# Mutating a minibinder against a DinB-like protein

The target's only tryptophan sits in a loop at the binding site, which also takes in several histidines and a stretch of helix near the N terminus. The target is a DinB-like domain-containing protein from Bacteroidota, and the binder is a helical minibinder of 74 residues. All structures and outcomes here are computed, not measured, so real binding may differ.

Target sequence: MAKPITGEYAPVHETYISKVGEGDIIEILKSQQESTYAFFKNRPTHKATYAYAEGKWTVKQVLGHMIDTERIMTYRALRIARNDATPLPGFEQDDYVANSRHNDFDLMDMAEEFKLLRQVNLYFFKSLNNEEKQRAGLASNYSVTVNALLYIIAGHEAHHLQILKERY

Starting binder: MPENMDEEDFMREAERLHNLGKSFEQILRELARAANTGGDPSAAGRRRRQRHLLSFPRETYGEAVAAEALRLLQ

Predicted complex (target, then binder):
């Protein structure tokens, strides 16, 4: 399945789509699992709650946000792939981070959760045929295809990994 | 909105507004207004903020969206 085009996702998500390389999205997500896990596994313990400036999320909060986002986007992909026409709500991501206790968790436990979550989700993503991937639904008041949601997961992860590597 | 908004702040706020159901035009308008009301009030400060904000829409969303963002900053 090719990269989604204009109209398959909200314009704000263009930055995520543009960060995803060429190739099979399933192989990209599989490769990302390894590199993202390695980044967090190699993080010094004293930097796990580091934030590069006031008001920024900590390393744990960024990872927790990545996990939460993958859960939400996969949930949307599931409902849309099953032809559920119910409009899907948005979410307040800052409230999710603020109401989490991710800073109290062990970073390695969170990295393991990320890896297992991706492994489980890859089974679902691989199960989708082209018809299911082209299905569209309404999320946060915007039309989005199942295929676009896969690319949003990959691009959102790439976006945060870039910032973690550059600023943290 | 932090006075020294960086690219991460811009993306985080844009995503936040999206998740609240705002249209892309509304998102651009709110970010542009924040840039016009925050930070160094001098002419030089305003120009710096405008250049920063315009680079984000152009890099991410292309020239047409960047032109709309510029119109909103005026």
């Amino acid at each position: 399945m090719a990269k989604p085009i204009t109209g398959e996702y909200a314009p704000v998500h263009e930055t995520y789509i543009s960060k995803v390389g060429e190739g099979d999205i399933i192989e990209i997500l599989k490769s990302q699992q390894e590199s993202t896990y390695a980044f967090f596994k190699n993080r010094p313990t004293h930097k796990a709650t580091y934030a590069y400036a006031e008001g920024k999320w900590t390393v744990k909060q960024v990872l927790g946000h990545m996990i939460d986002t993958e859960r939400i986007m996969t949930y949307r992909a599931l409902r849309i792939a099953r032809n559920d026409a119910t409009p899907l709500p948005g979410f307040e991501q800052d409230d999710y981070v603020a109401n989490s206790r991710h800073n109290d968790f062990d970073l390695m436990d969170m990295a393991e959760e990320f890896k297992l979550l991706r492994q489980v989700n890859l089974y679902f993503f691989k199960s989708l045929n082209n018809e299911e991937k082209q299905r569209a639904g309404l999320a946060s008041n915007y039309s989005v295809t199942v295929n676009a949601l896969l690319y949003i997961i990959a691009g959102h992860e790439a976006h945060h990994l870039q910032i973690l590597k550059e600023r943290y | 909105m932090p006075e020294n908004m960086d690219e991460e702040d811009f993306m985080r706020e844009a995503e936040r507004l999206h998740n609240l159901g705002k249209s892309f035009e509304q998102i651009l308008r709110e970010l542009a207004r924040a840039a016009n009301t925050g930070g160094d009030p001098s002419a030089a400060g305003r120009r710096r903020r405008q250049r920063h904000l315009l680079s984000f829409p152009r890099e991410t969303y292309g020239e047409a969206v960047a032109a709309e963002a510029l119109r909103l900053l005026q």

Each trial mutates the running best, initially the starting binder, and is compared with it. Mutated positions are always the binder's. Mutations carry forward only where stated.

## Trial 1: A to S at position 14

In helix 1, A14 only grazes target V12. Predicted binding is about unchanged. Serine grazes V12 too, suggesting that a small side chain fits whether or not it is polar.

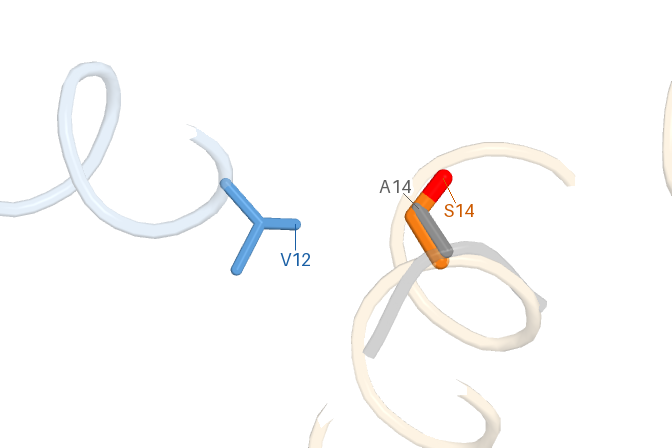
A to S at position 14 near target V12, with the old side chain gray, the new one orange and target residues blue. In every panel, a dashed line is a polar contact in that particular model; the description keeps to bonds found in a majority of the models.

## Trial 2: D to L at position 9, Y to P at position 61

D9 in helix 1 forms a salt bridge with target K56. Y61 in helix 3 lies against target V12 and E14 and hydrogen-bonds to the V12 backbone. The predicted loss is large, and the binder has no reliable placement. Proline removes the ring and hydroxyl and may distort the helix, though leucine could also contribute.

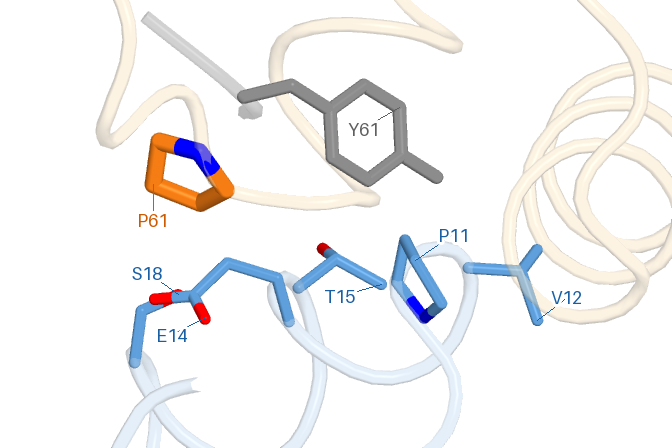
Y to P at position 61, overlaid on the earlier design's pose, with target V12, E14 and T15.

## Trial 3: H to V at position 18

H18 in helix 1 rests against target V12, H13, S140 and Y142. Predicted affinity increases, and this becomes the running best. Valine keeps V12, H13 and Y142, while binder E15 trades its hydrogen bond to target H13 for bonds to H65 and H156. A compact nonpolar group probably suits this niche and lets the neighboring glutamate settle among the histidines.

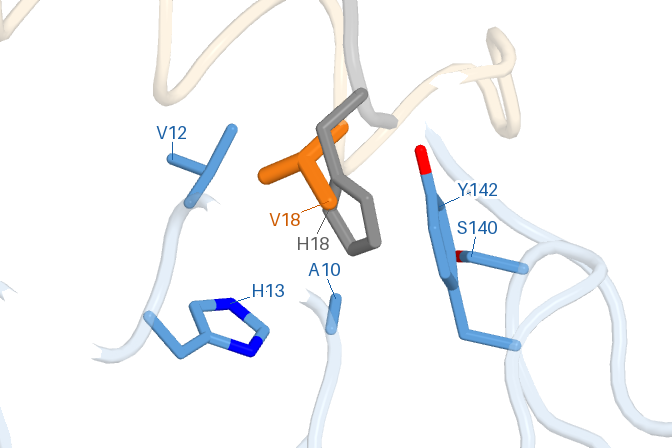
H to V at position 18, with target V12, H13, S140 and Y142.

## Trial 4: R to Y at position 16, L to K at position 20

In helix 1, R16 runs along target E92, Q93 and D94, pairing its charge with E92. L20 also leans on E92. Predicted binding is weaker. Both new residues merely brush E92, and binder D6 loses its bonds to target Y52 and K56. Losing arginine from this acidic loop is a plausible cause, but neither mutation is isolated.

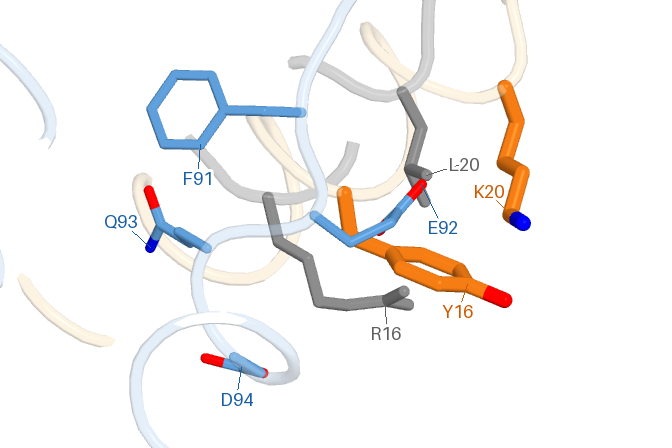
R to Y at position 16 and L to K at position 20, beside target E92, Q93 and D94.

## Trial 5: L to N at position 20, P to L at position 57

L20 touches target E92, and P57 in helix 3 touches target E14 and T15. Computed binding goes up, and both mutations join the running best. N20 adds a hydrogen bond to E92. L57 makes no lasting contact, but binder T60 now meets target T15, and Y61 meets V12 and E14. The amide's pairing with glutamate, a reseated helix 3, or both may be responsible.

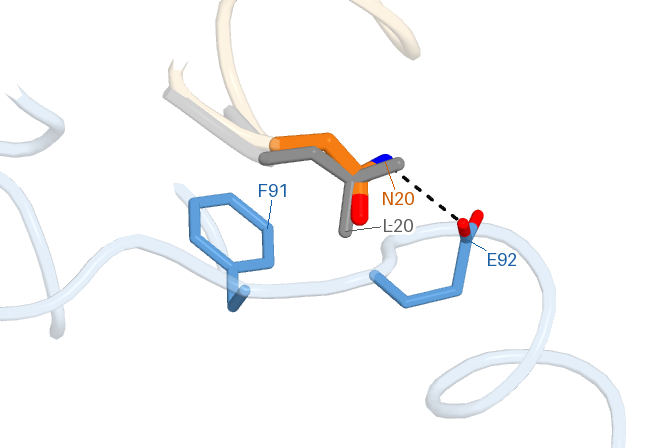
L to N at position 20, with target F91 and E92.

## Trial 6: D to N at position 6, D to Y at position 9

D6, in the opening loop, forms a salt bridge with target R167, as D9 does with K56. The predicted effect is roughly neutral. N6 hydrogen-bonds to target Y52 and K56, while Y9 hardly reaches K56. The new bonds may offset the lost charge pairs, or those pairs may matter little.

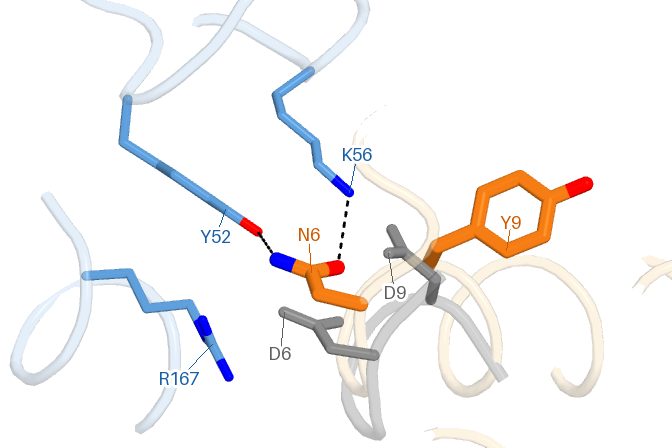
D to N at position 6 and D to Y at position 9, near target Y52, K56 and R167.

## Trial 7: I to Y at position 27, T to K at position 60

I27 in helix 2 contacts target V12, and T60 in helix 3 contacts target T15. Predicted affinity decreases sharply, leaving no dependable pose. Tyrosine may crowd V12, or lysine may be repelled by target K19.

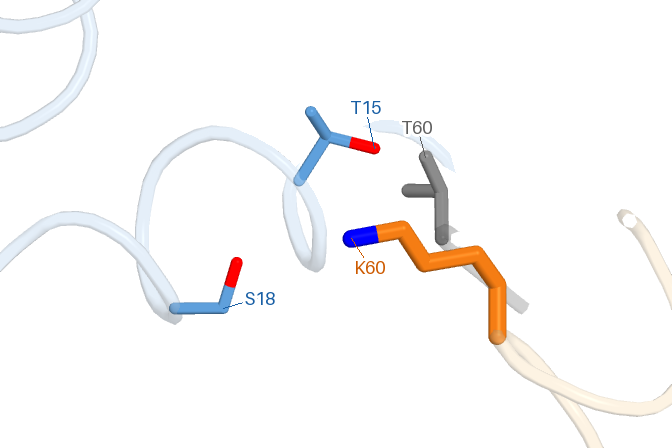
T to K at position 60, near target T15 and S18.

## Trial 8: E to T at position 15, F to L at position 24

E15 in helix 1 hydrogen-bonds to target Y16, H65, H156 and H160. F24 in helix 2 covers target P11 and V12, and its backbone bonds to Y142. The predicted effect is strongly negative. The binder shifts, T15 only skims target V12 and Q93, and L24 loses steady contact. Threonine seems too short to reach the histidines, though the missing aromatic ring may share the blame.

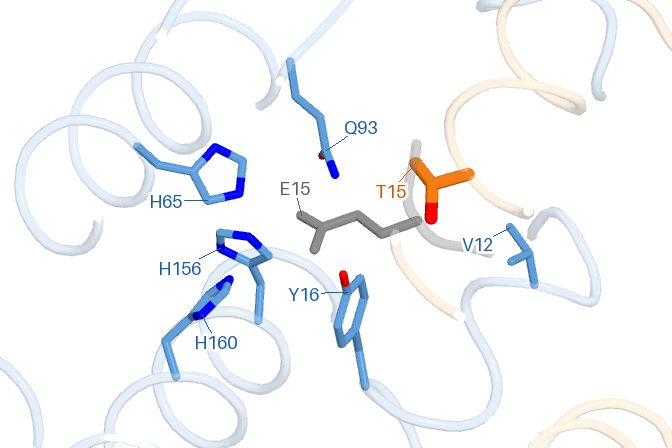
E to T at position 15, with target Y16, H65, H156 and H160.

## Trial 9: A to S at position 44, T to Y at position 60

Both sit in helix 3, A44 without steady target contact and T60 against target T15. Predicted binding is stronger, and the running best takes both mutations. Y60 keeps T15 and hydrogen-bonds to target K19, and binder Y61 now reaches T15 too. S44 stays out of contact. Tyrosine's reach and hydroxyl are the likelier explanation, though it is not tested alone.

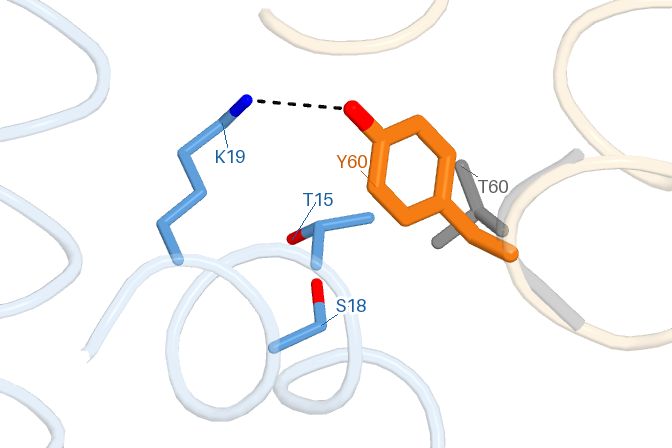
T to Y at position 60, with target T15, S18 and K19.

## Trial 10: A to E at position 34, T to S at position 37

Neither helix 2 residue has a steady target contact. Computed binding goes down. The replacements make none either, so contacts do not explain the result.

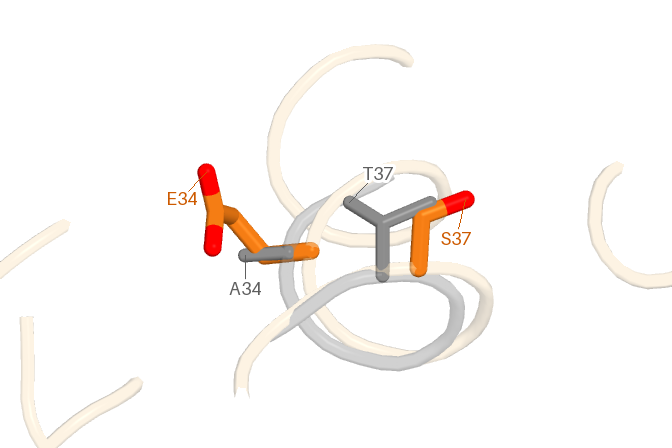
A to E at position 34 and T to S at position 37, with no target residue close enough to draw.

## Trial 11: G to S at position 38

G38 lies in the loop after helix 2, clear of the target. The outcome is a predicted loss. Serine is also clear of it, so contacts offer no reason. The turn may need glycine's backbone freedom.

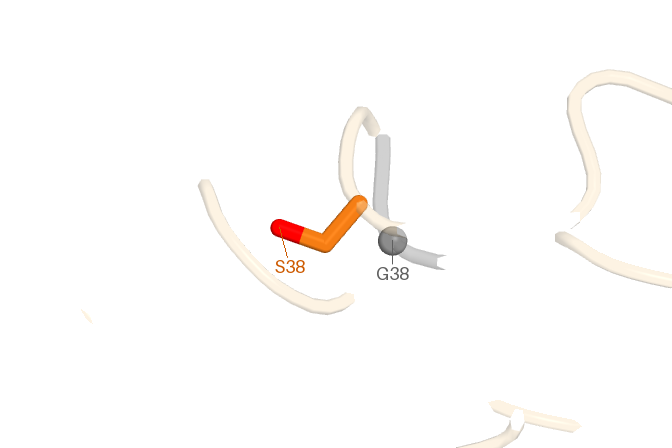
G to S at position 38, with no target residue within drawing range.

## Trial 12: M to E at position 11, F to L at position 24

M11 in helix 1 lies against target T15 and H159, and F24 against target P11 and V12. Predicted affinity decreases. E11 keeps only H159, L24 keeps only V12, and binder E15 loses its bond to target Y16. Both mutations shrink the nonpolar contact surface, which may account for the drop.

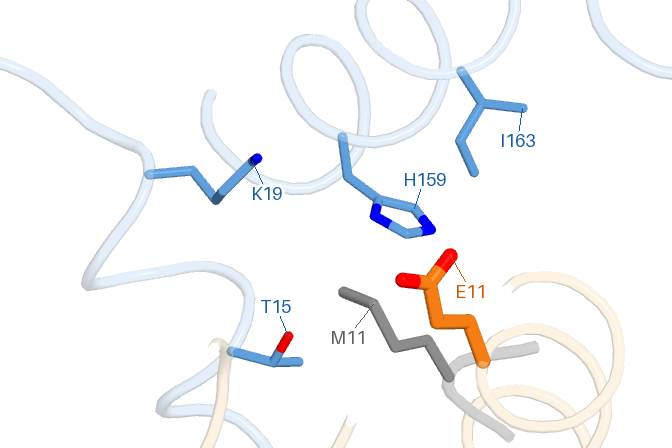
M to E at position 11, with target T15, K19, H159 and I163.

## Trial 13: T to S at position 37, S to R at position 55

T37 in helix 2 and S55 in helix 3 make no lasting target contact. Computed binding holds about level, and neither replacement engages the target. Since serine at 37 appears tolerated here, the glutamate at 34 becomes the likelier cause in trial 10.

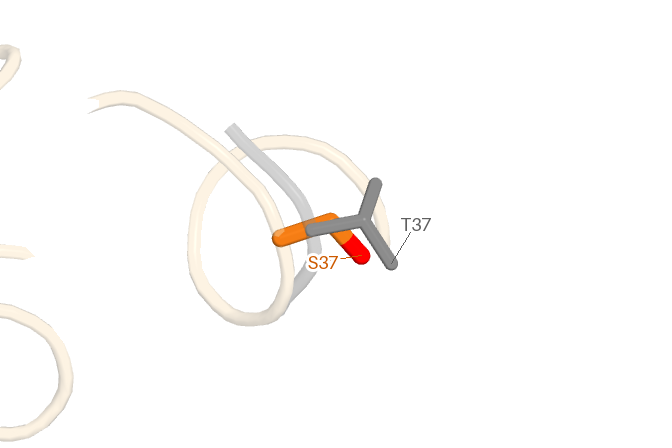
T to S at position 37, with no target residue near enough to show.

## Trial 14: E to D at position 25, E to S at position 30

These helix 2 glutamates lie outside the interface. Predicted affinity is much the same. The new residues also stay outside it, consistent with tolerant surface positions.

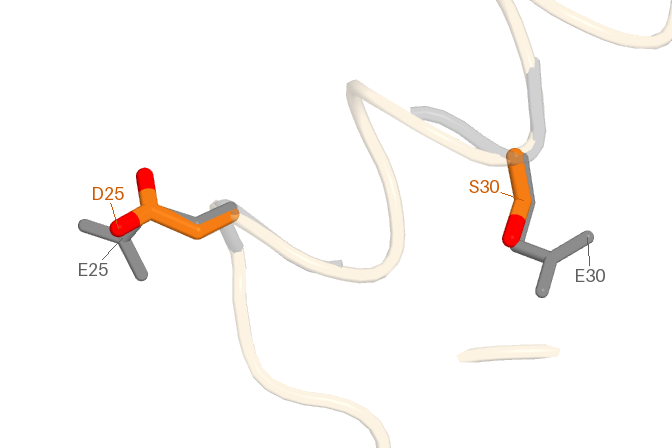
E to D at position 25 and E to S at position 30, with no target residue in drawing range.

## Trial 15: V to I at position 18, F to W at position 24

V18 nestles against target V12, H13 and Y142, beside F24 on target P11 and V12. Predicted binding is far weaker. The old contacts survive, I18 adds target A10, and the W24 backbone bonds to Y142, but binder E15 loses its bond to target H160. The extra bulk may nudge the glutamate out of position, although the contacts hardly explain so large a fall.

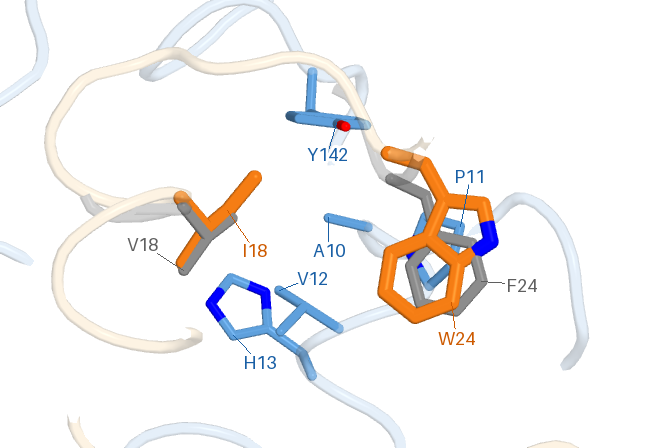
V to I at position 18 and F to W at position 24, with target P11, V12, H13 and Y142.

## Trial 16: I to L at position 27, Y to W at position 60

I27 touches target V12, while Y60 spans target T15 and K19. Computed binding goes down steeply, and the binder's placement becomes uncertain. Tryptophan lacks the hydroxyl that reaches K19, and leucine branches differently from isoleucine. Either could spoil the fit.

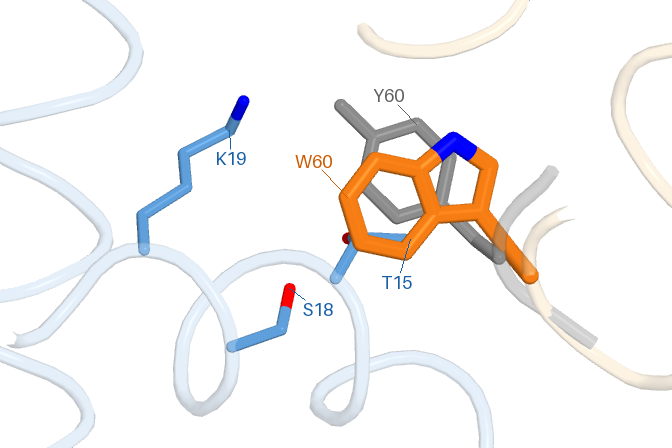
Y to W at position 60, near target T15, S18 and K19.

## Trial 17: R to V at position 16, F to H at position 24

R16 lines the acidic target loop at E92 and D94, and F24 covers target P11 and V12. A large predicted loss follows, with no trustworthy pose. Valine cannot form the salt bridge, and histidine brings polarity to a nonpolar patch, so both are plausible causes.

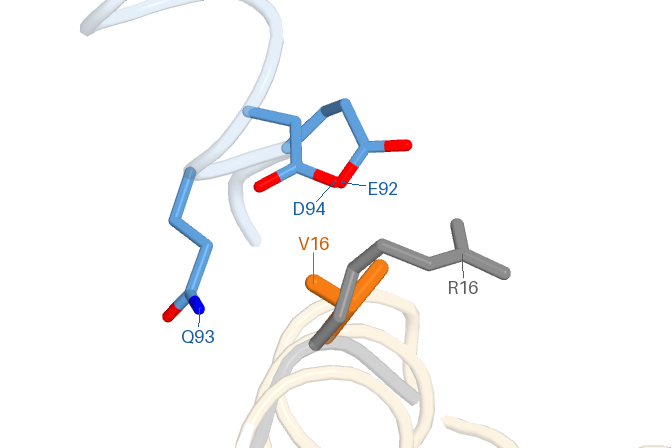
R to V at position 16, beside target E92, Q93 and D94.

## Trial 18: A to I at position 14

A14 makes only glancing contact with target V12. The predicted effect is negative. Isoleucine presses against V12, but binder E8 loses its bond to target Y52, and E15 and R16 lose their packing against target Y16 and D94 respectively. Given that serine is tolerated, the larger side chain probably displaces helix 1.

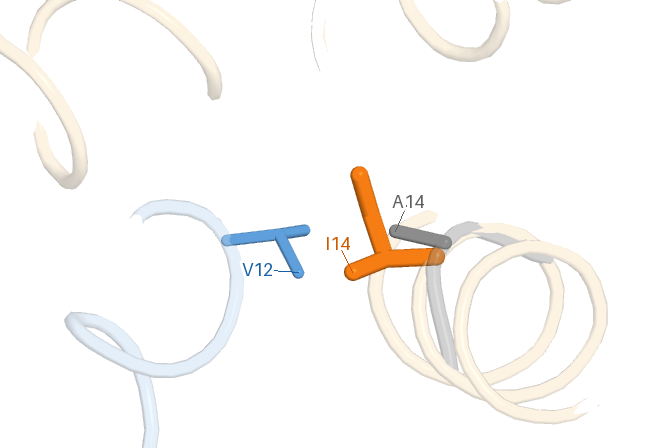
A to I at position 14, next to target V12.

## The final design

The overall best comes from trial 9. It carries H to V at position 18, L to N at position 20, A to S at position 44, P to L at position 57 and T to Y at position 60. Its predicted binding is far stronger than the start's, and its interface is modelled with confidence.

Final binder: MPENMDEEDFMREAERLVNNGKSFEQILRELARAANTGGDPSASGRRRRQRHLLSFLREYYGEAVAAEALRLLQ

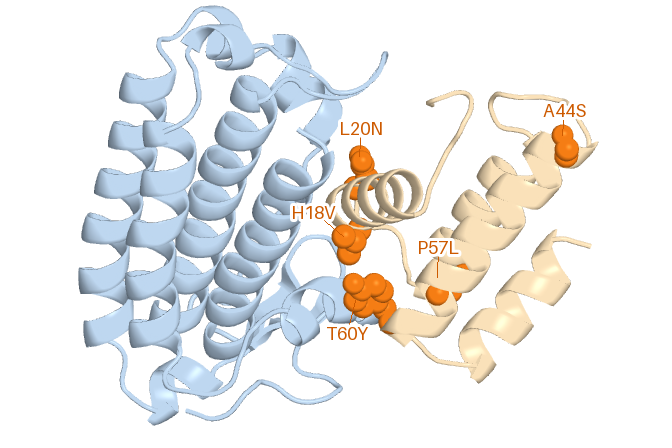
The final complex, with the target pale blue, the binder pale orange and side chains that differ from the start as orange spheres.

## What this target wants

The predictions favor a close nonpolar fit around target V12. Valine at binder position 18 and a small residue at 14 have the most direct support, since each is tested alone. F24, I27 and Y61 complete the enclosure, and M11 covers target T15 and H159. Every variant replacing one of these four has weaker predicted binding, always alongside a second mutation.

The favored polar residues match their partners in reach and chemistry. Binder E15 extends to target H65, H156 and H160. Binder R12 and R16 pair with target D94 and E92, with R12 also resting on W57. N20 hydrogen-bonds to target E92, and Y60 to target K19. The charges at binder positions 6 and 9 appear replaceable, as do the side chains at 25, 30 and 55.

The predictions argue against extra bulk around target V12, a short side chain at binder position 15, losing the arginine at 16 and proline at 61. They also favor keeping G38 and probably A34, even though neither holds a target contact.